The starting design was a nanobody (VHH) against a YCII-related domain-containing protein from Microbacteriaceae. All structures and binding effects described here were computed, and none was measured.

Target sequence, possibly one domain of the protein: MKFMLTIYGNSEAWDALTAADIDERDRVHKAVHDELRASGELLASGELDNDVAKVVRTERGTVSVSDGPFTEAKEMVGGYYLVDCTSLDRAVEIAGRFTEAEYAPIEVRGLV

Starting nanobody: EVQLVESGGGLVQAGGSLRLSCVASGIDIGSNRLAWYRQPPGNERDWVATISRRSTKYADSVKGRFTVSRDNAKNTLYLQMNSLEPEDTATYYCWDYMSAIWGQGTLVTVSS

Here is the predicted structure of the unmutated complex.
């Protein structure tokens, strides 16, 4: 089963990280990433550039384009993981292993 | 497929300057989160600096002396090291957060 893990960014949380926090976060990220690669569960990952974002709408045949991202929420999508694993419970377990979950939410969605 | 190759290390006297390069292949570094780490002889790898889309953070021990930058046209990360001290002697590694890949390292030796 395929799941999208969406990592939300928080600049205040990032600014508050200490050198030790950054070091631990990078080590944990590598360990989880290596495990998922070895098990075949990691399909893809990426960072999103919220400065390179457009919102496109069509109203009555007219296309309009505005700057993105699309949302008024405080937290913006900063990255993602695509995983192929046995269940939603496994996908939630994977999401909880990233230290980013301590600083900003990770959303787990199933893909069809 | 993803590779990071550091270069520019060498022997330098205290108070001197050195610029390290990290050339990426297999990825487009773009605005990705990239870091420099260093491993002093006989010690653990320590975080030095991180550059992201809108921010740069430095370890306290290098603030004001080291500057991280990138050149997307050359797909290259740089570390400019000024006012070098013997305590800066280490193998320097670049790190790409999203791919969880280290480079092979480049040795910097600062003599008194």
């Amino acid at each position: 089963m395929k799941f999208m893990l969406t990592i939300y960014g928080n600049s205040e949380a990032w600014d508050a990280l200490t050198a030790a926090d950054i070091d631990e976060r990078d080590r944990v990220h590598k360990a989880v990433h290596d495990e998922l690669r070895a098990s075949g569960e990691l399909l893809a990952s990426g960072e999103l550039d919220n400065d390179v974002a457009k919102v496109v709408r069509t109203e009555r045949g007219t296309v309009s384009v505005s700057d993105g991202p699309f949302t008024e929420a405080k937290e913006m999508v900063g990255g993602y993981y695509l995983v192929d694993c046995t269940s939603l419970d496994r996908a939630v377990e994977i999401a909880g292993r990233f230290t980013e979950a301590e600083y900003a939410p990770i959303e787990v969605r199933g893909l069809v | 497929e993803v590779q990071l190759v550091e270069s520019g290390g060498g022997l330098v006297q205290a108070g001197g300057s050195l610029r390290l390069s990290c050339v990426a292949s297999g990825i487009d570094i773009g605005s990705n989160r990239l870091a420099w780490y260093r491993q002093p002889p006989g010690n653990e790898r320590d975080w030095v600096a991180t550059i992201s889309r809108r921010s740069t953070k430095y370890a306290d021990s290098v603030k004001g002396r080291f500057t991280v930058s990138r050149d997307n046209a050359k797909n290259t990360l740089y570390l400019q090291m000024n006012s070098l001290e013997p305590e800066d002697t280490a193998t320097y590694y670049c790190w790409d957060y999203m791919s969880a890949i280290w480079g092979q390292g480049t040795l910097v030796t600062v003599s008194s």

Numbering runs sequentially along each chain and follows no antibody scheme. The nanobody's CDR3 lay against a target helix bearing D26, H29, K30 and H33 and reached the strand from S45 to E47. CDR1 met target W14 and E47, while CDR2 touched the region around W14 and the acidic loop residues D49 and D51. The framework also took part, with binder Y37 against target D26 and binder W47 against target A19 and I22.

## Trial 1: T50S

Binder T50, in CDR2, rested against target W14. Swapping it for serine left the design level by the score, so the starting design remained the current lead. S50 still touched W14, although binder S55 lost its hydrogen bond to that residue. The threonine's methyl group appeared dispensable.

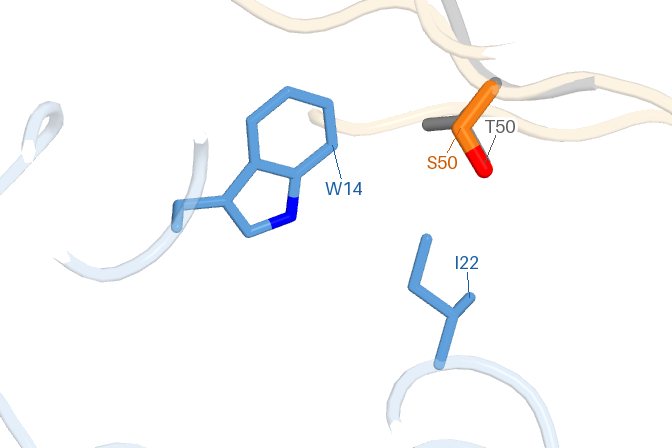
T50S near target W14 and I22, with the old side chain in gray, the new one in orange and target residues in blue. Each close-up shows one of several predicted models, with close polar atoms joined by dashes; the text counts only contacts that most of the models share.

## Trial 2: S31A

Binder S31, in CDR1, only grazed target D49. By the score, alanine was on a par with it and was not kept. A31 made no lasting contact with the target, and there had probably been little to lose.

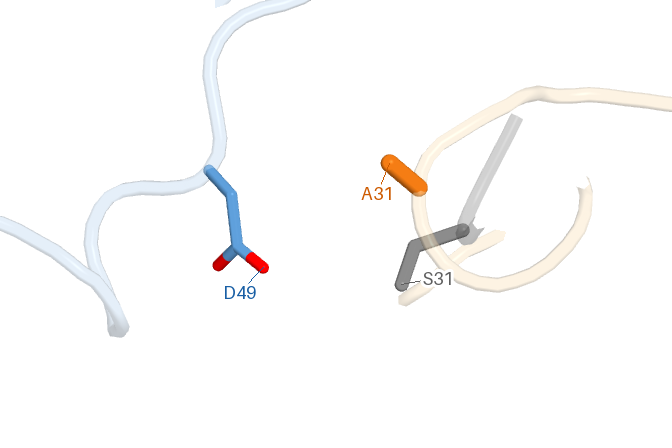
S31A beside target D49.

## Trial 3: R33H

Binder R33, in CDR1, lay against target W14 and made a backbone hydrogen bond with E47, but it also sat near the positive charge of target R25. The histidine variant was superior by the score and became the current lead. Binder H33 kept the W14 contact and backbone bond, and added packing and further hydrogen bonding with E47. Relief of charge repulsion and a closer fit to E47 were the likely reasons, even though binder D96 now sat near that acidic residue.

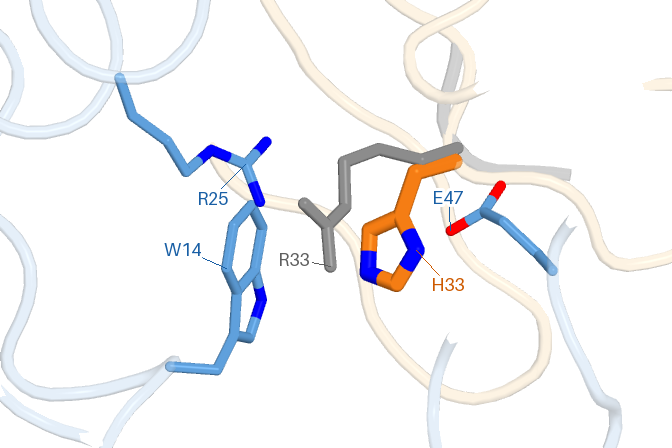
R33H among target W14, R25 and E47.

## Trial 4: R53K

In the current lead, CDR2 residue R53 formed salt bridges with target D49 and D51. Lysine came out about equal by the score, and arginine stayed. K53 paired with D51 alone, which suggested that bridging both aspartates added little.

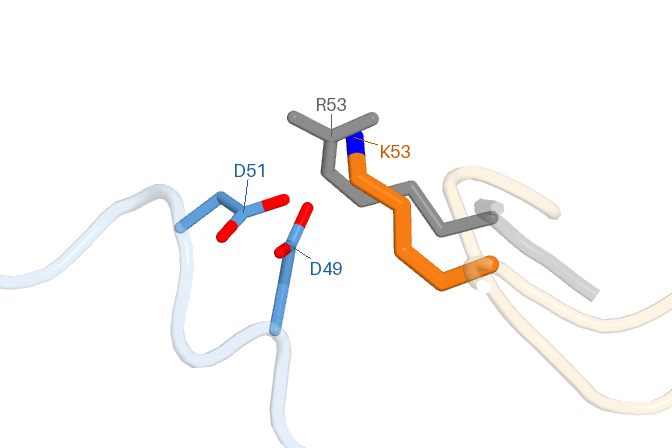
R53K with target D49 and D51.

## Trial 5: S31Y

Binder S31, now resting against target D49, was swapped for tyrosine. The score hardly moved, and the current lead stood. Y31 merely brushed D49, so the ring apparently found no useful surface to cover.

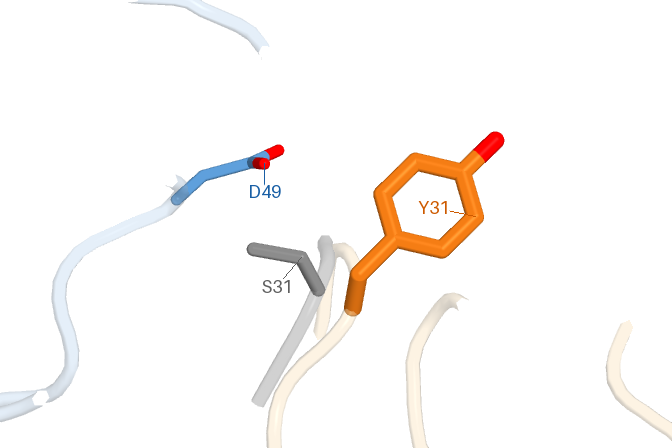
S31Y next to target D49.

## Trial 6: Y97L

Binder Y97, in CDR3, leaned on target R25 and H29 and hydrogen-bonded to H29 and E100. Leucine proved superior by the score and was carried forward. L97 gave up those hydrogen bonds and nestled against R25, D26 and H29. A compact nonpolar side chain probably fitted this face of the helix better than a long ring with a polar tip.

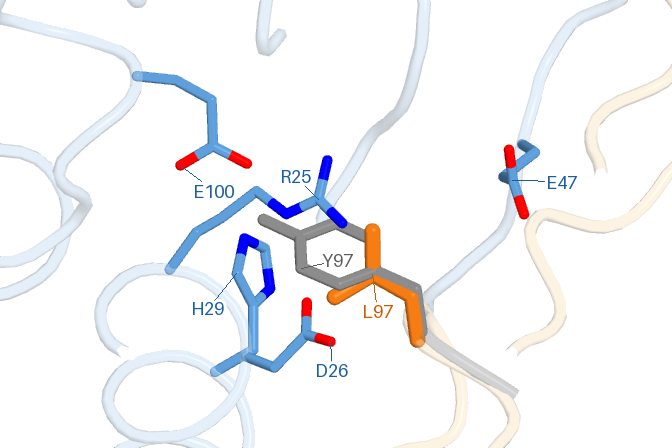
Y97L with target R25, D26, H29, E47 and E100.

## Trial 7: D28T + M98F

Binder D28, in CDR1, had no stable target contact. M98, in CDR3, lay among target H29, G46, E47, G79 and Y81, with backbone hydrogen bonds to target H33 and S45. Together, the swaps to threonine and phenylalanine were superior by the score, and both entered the current lead.

F98 kept the methionine's contacts and also reached target I7, while T28 stayed clear of the target. Binder S31 gained a hydrogen bond to target D49. The ring may have filled the hollow over the target's glycines more fully, and removing an aspartate may have suited an acidic target, but neither swap was tested alone.

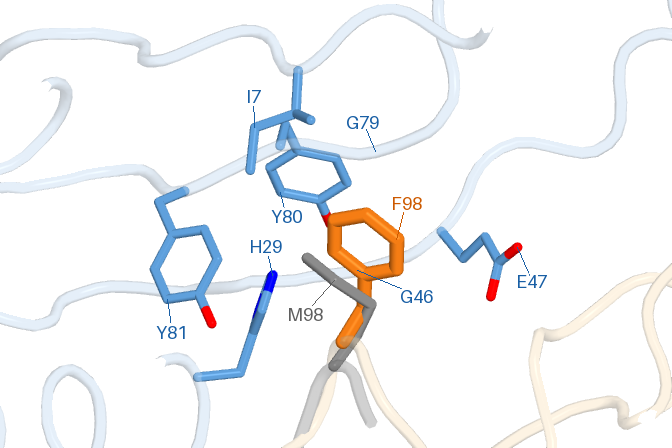
M98F among target I7, H29, G46, E47, G79, Y80 and Y81.

## Trial 8: F98W

Binder F98, seated between target I7, H29 and the strand glycines, was enlarged to tryptophan. The two were comparable by the score, and phenylalanine was retained. W98 additionally reached target G78, but binder H33 lost packing and a hydrogen bond with E47 while gaining a bond to R25. The hollow seemed to accept a larger ring, with gains and losses perhaps cancelling.

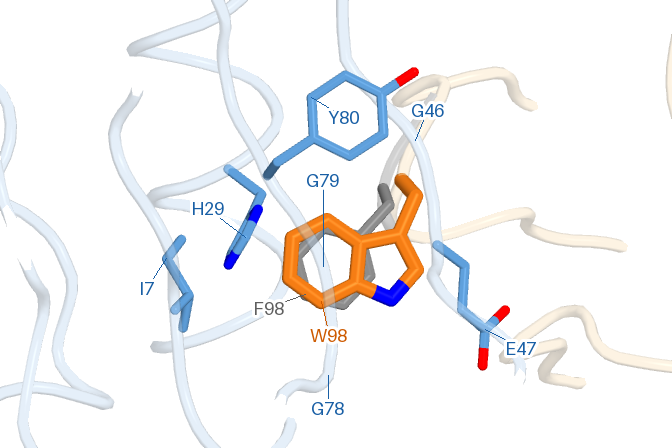
F98W among target I7, H29, G46, E47, G78, G79 and Y80.

## Trial 9: S99H

Binder S99, in CDR3, made only glancing contact with target H33 and S45. With histidine there, the design was superior by the score and took over as the current lead. H99 lay against target G46 and made a backbone hydrogen bond with target H33, and binder D96 was no longer close to target E47. Better coverage of the strand and less repulsion could both have helped.

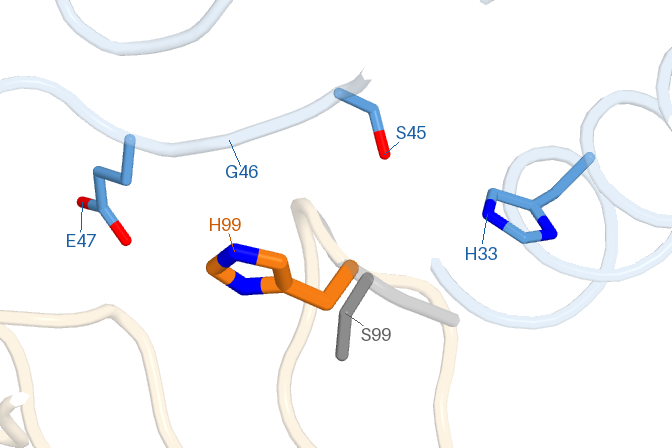
S99H with target H33, S45, G46 and E47.

## Trial 10: F98P

By now binder F98 touched target I7, W14, H29, G46, E47, G78 and G79. Proline in its place was inferior by the score and was dropped. P98 made backbone hydrogen bonds, but its packing shrank to G46 and E47, and neighbouring H99 lost its hold on the target. Proline was probably too short to fill the hollow, and its rigidity may have shifted the loop.

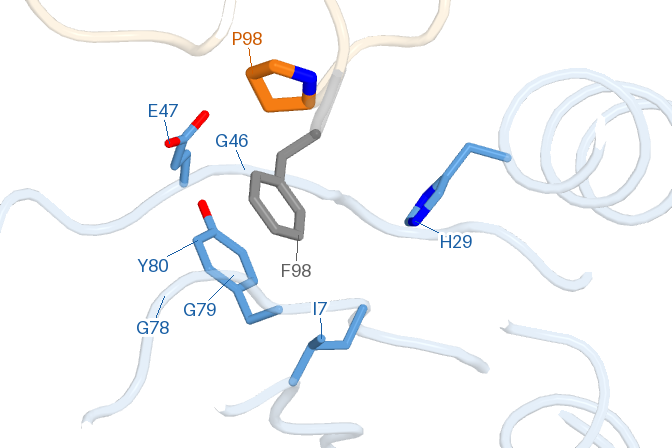
F98P among target I7, H29, G46, E47, G78, G79 and Y80.

## Trial 11: L97Y

Binder L97, lying against target R25, D26 and H29, was changed back to tyrosine. By the score this design was far inferior, so leucine stayed. Y97 touched the same residues and hydrogen-bonded to R25, but binder H99 lost its backbone bond to target H33, and binder W102 came away from target K30. The ring may have displaced the surrounding loop, though the contacts did not fully explain so large a drop.

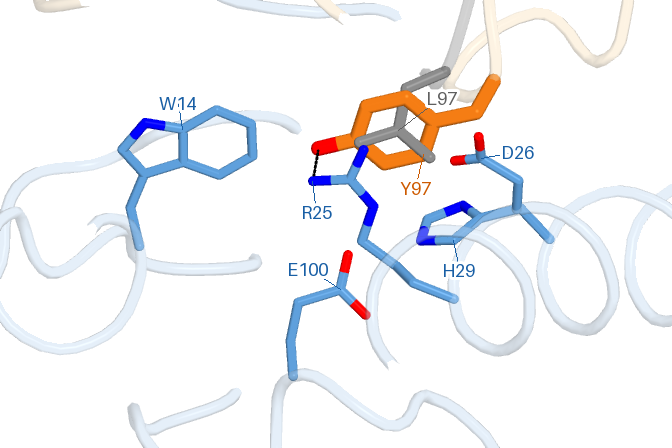
L97Y with target W14, R25, D26, H29 and E100.

## Trial 12: S31N

Binder S31 was hydrogen-bonded to target D49. A swap to asparagine roughly tied by the score and was not adopted. N31 bonded to both D49 and D51, but polar bonds like these may gain little because they compete with water.

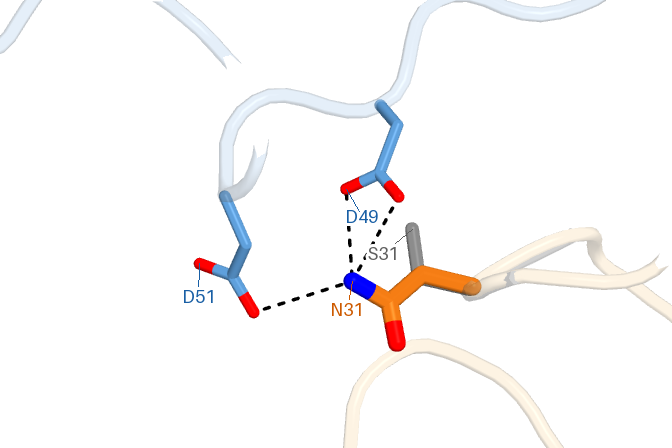
S31N beside target D49 and D51.

## Trial 13: H33Y + F98M

Binder H33 touched target W14 and hydrogen-bonded to E47, while F98 filled the hollow reaching to target I7. The pairing of tyrosine and methionine was inferior by the score, and neither was kept. Y33 preserved the packing and backbone bond but lost the other hydrogen bond to E47. M98 touched target Y80 and Y81 instead of I7, W14 and G78, and binder H99 lost its contacts. Either swap, or both, could have been responsible.

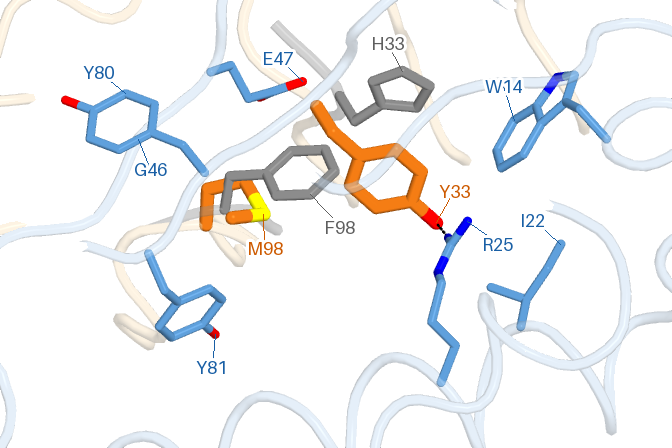
H33Y + F98M with target W14, I22, R25, G46, E47, Y80 and Y81.

## Trial 14: R53S

Binder R53 held a salt bridge with target D51. Shortening it to serine made no clear difference by the score, leaving the current lead in place. S53 scarcely reached D51, so this charge pair probably contributed little to predicted binding.

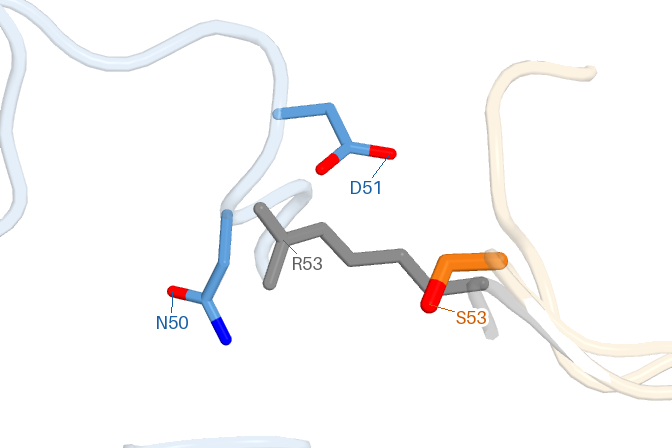
R53S near target N50 and D51.

## Trial 15: S55K

Binder S55, in CDR2, was hydrogen-bonded to target D15. The lysine variant about matched the current lead by the score and was set aside. K55 formed a salt bridge with D15, bonded to target S11 and lay against W14, while binder R53 lost its bridge to D51. The new contacts may simply have offset that loss and the cost of stripping water from lysine.

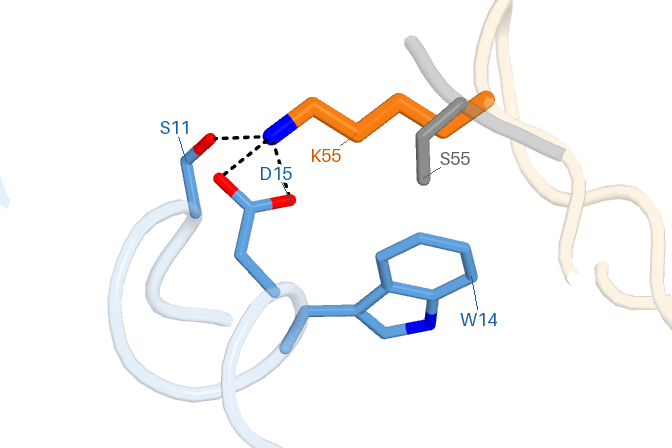
S55K with target S11, W14 and D15.

## Trial 16: L97N

Binder L97, against target R25, D26 and H29, was swapped for the similarly sized but polar asparagine. The result was inferior by the score and was discarded. N97 hydrogen-bonded to H29 but no longer touched R25, and binder W102 again left target K30. As with tyrosine, a hydrogen bond seemed a poor substitute for leucine's nonpolar fit.

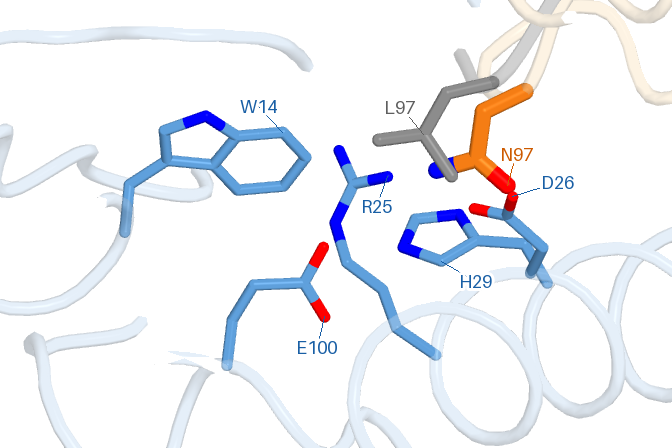
L97N with target W14, R25, D26, H29 and E100.

## Trial 17: H99T

Binder H99 covered target G46 and made a backbone hydrogen bond with target H33. Threonine was inferior by the score, so histidine remained. T99 only skimmed target H33, R37 and S45, and binder D96 was again near target E47. Like serine, threonine was probably too small to span the gap to the strand.

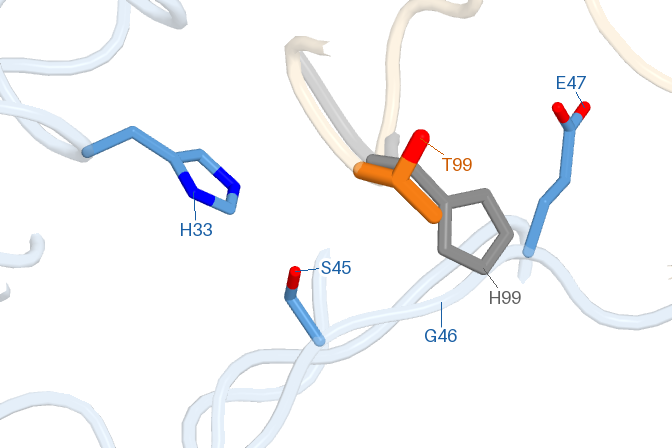
H99T with target H33, S45, G46 and E47.

## The final design and what the predictions favored

The best design came from trial 9 and carried D28T + R33H + Y97L + M98F + S99H. It was far superior to the start by the score, and its interface was predicted with confidence.

Final nanobody: EVQLVESGGGLVQAGGSLRLSCVASGITIGSNHLAWYRQPPGNERDWVATISRRSTKYADSVKGRFTVSRDNAKNTLYLQMNSLEPEDTATYYCWDLFHAIWGQGTLVTVSS

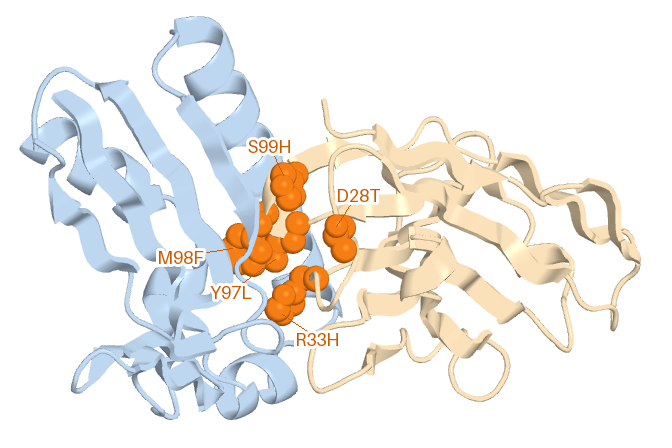
The whole final complex, with the target in pale blue, the binder in pale orange and side chains that differ from the start as orange spheres.

In the predictions, binder positions 33 and 97 to 99 carried the interface, supported by contacts from Y37, W47, K57, W95 and W102, which were never varied. Swaps at 31, 50, 53 and 55 made little difference, even when they added hydrogen bonds or salt bridges.

The predictions favored histidine at 33 to engage target E47, and a compact nonpolar leucine at 97 against the helix. The best designs had an aromatic ring at 98, either phenylalanine or tryptophan, over the strand glycines, and histidine at 99 against target G46. They argued against a positive charge at 33 near target R25, tyrosine or asparagine at 97, proline at 98, and small hydroxyl side chains at 99.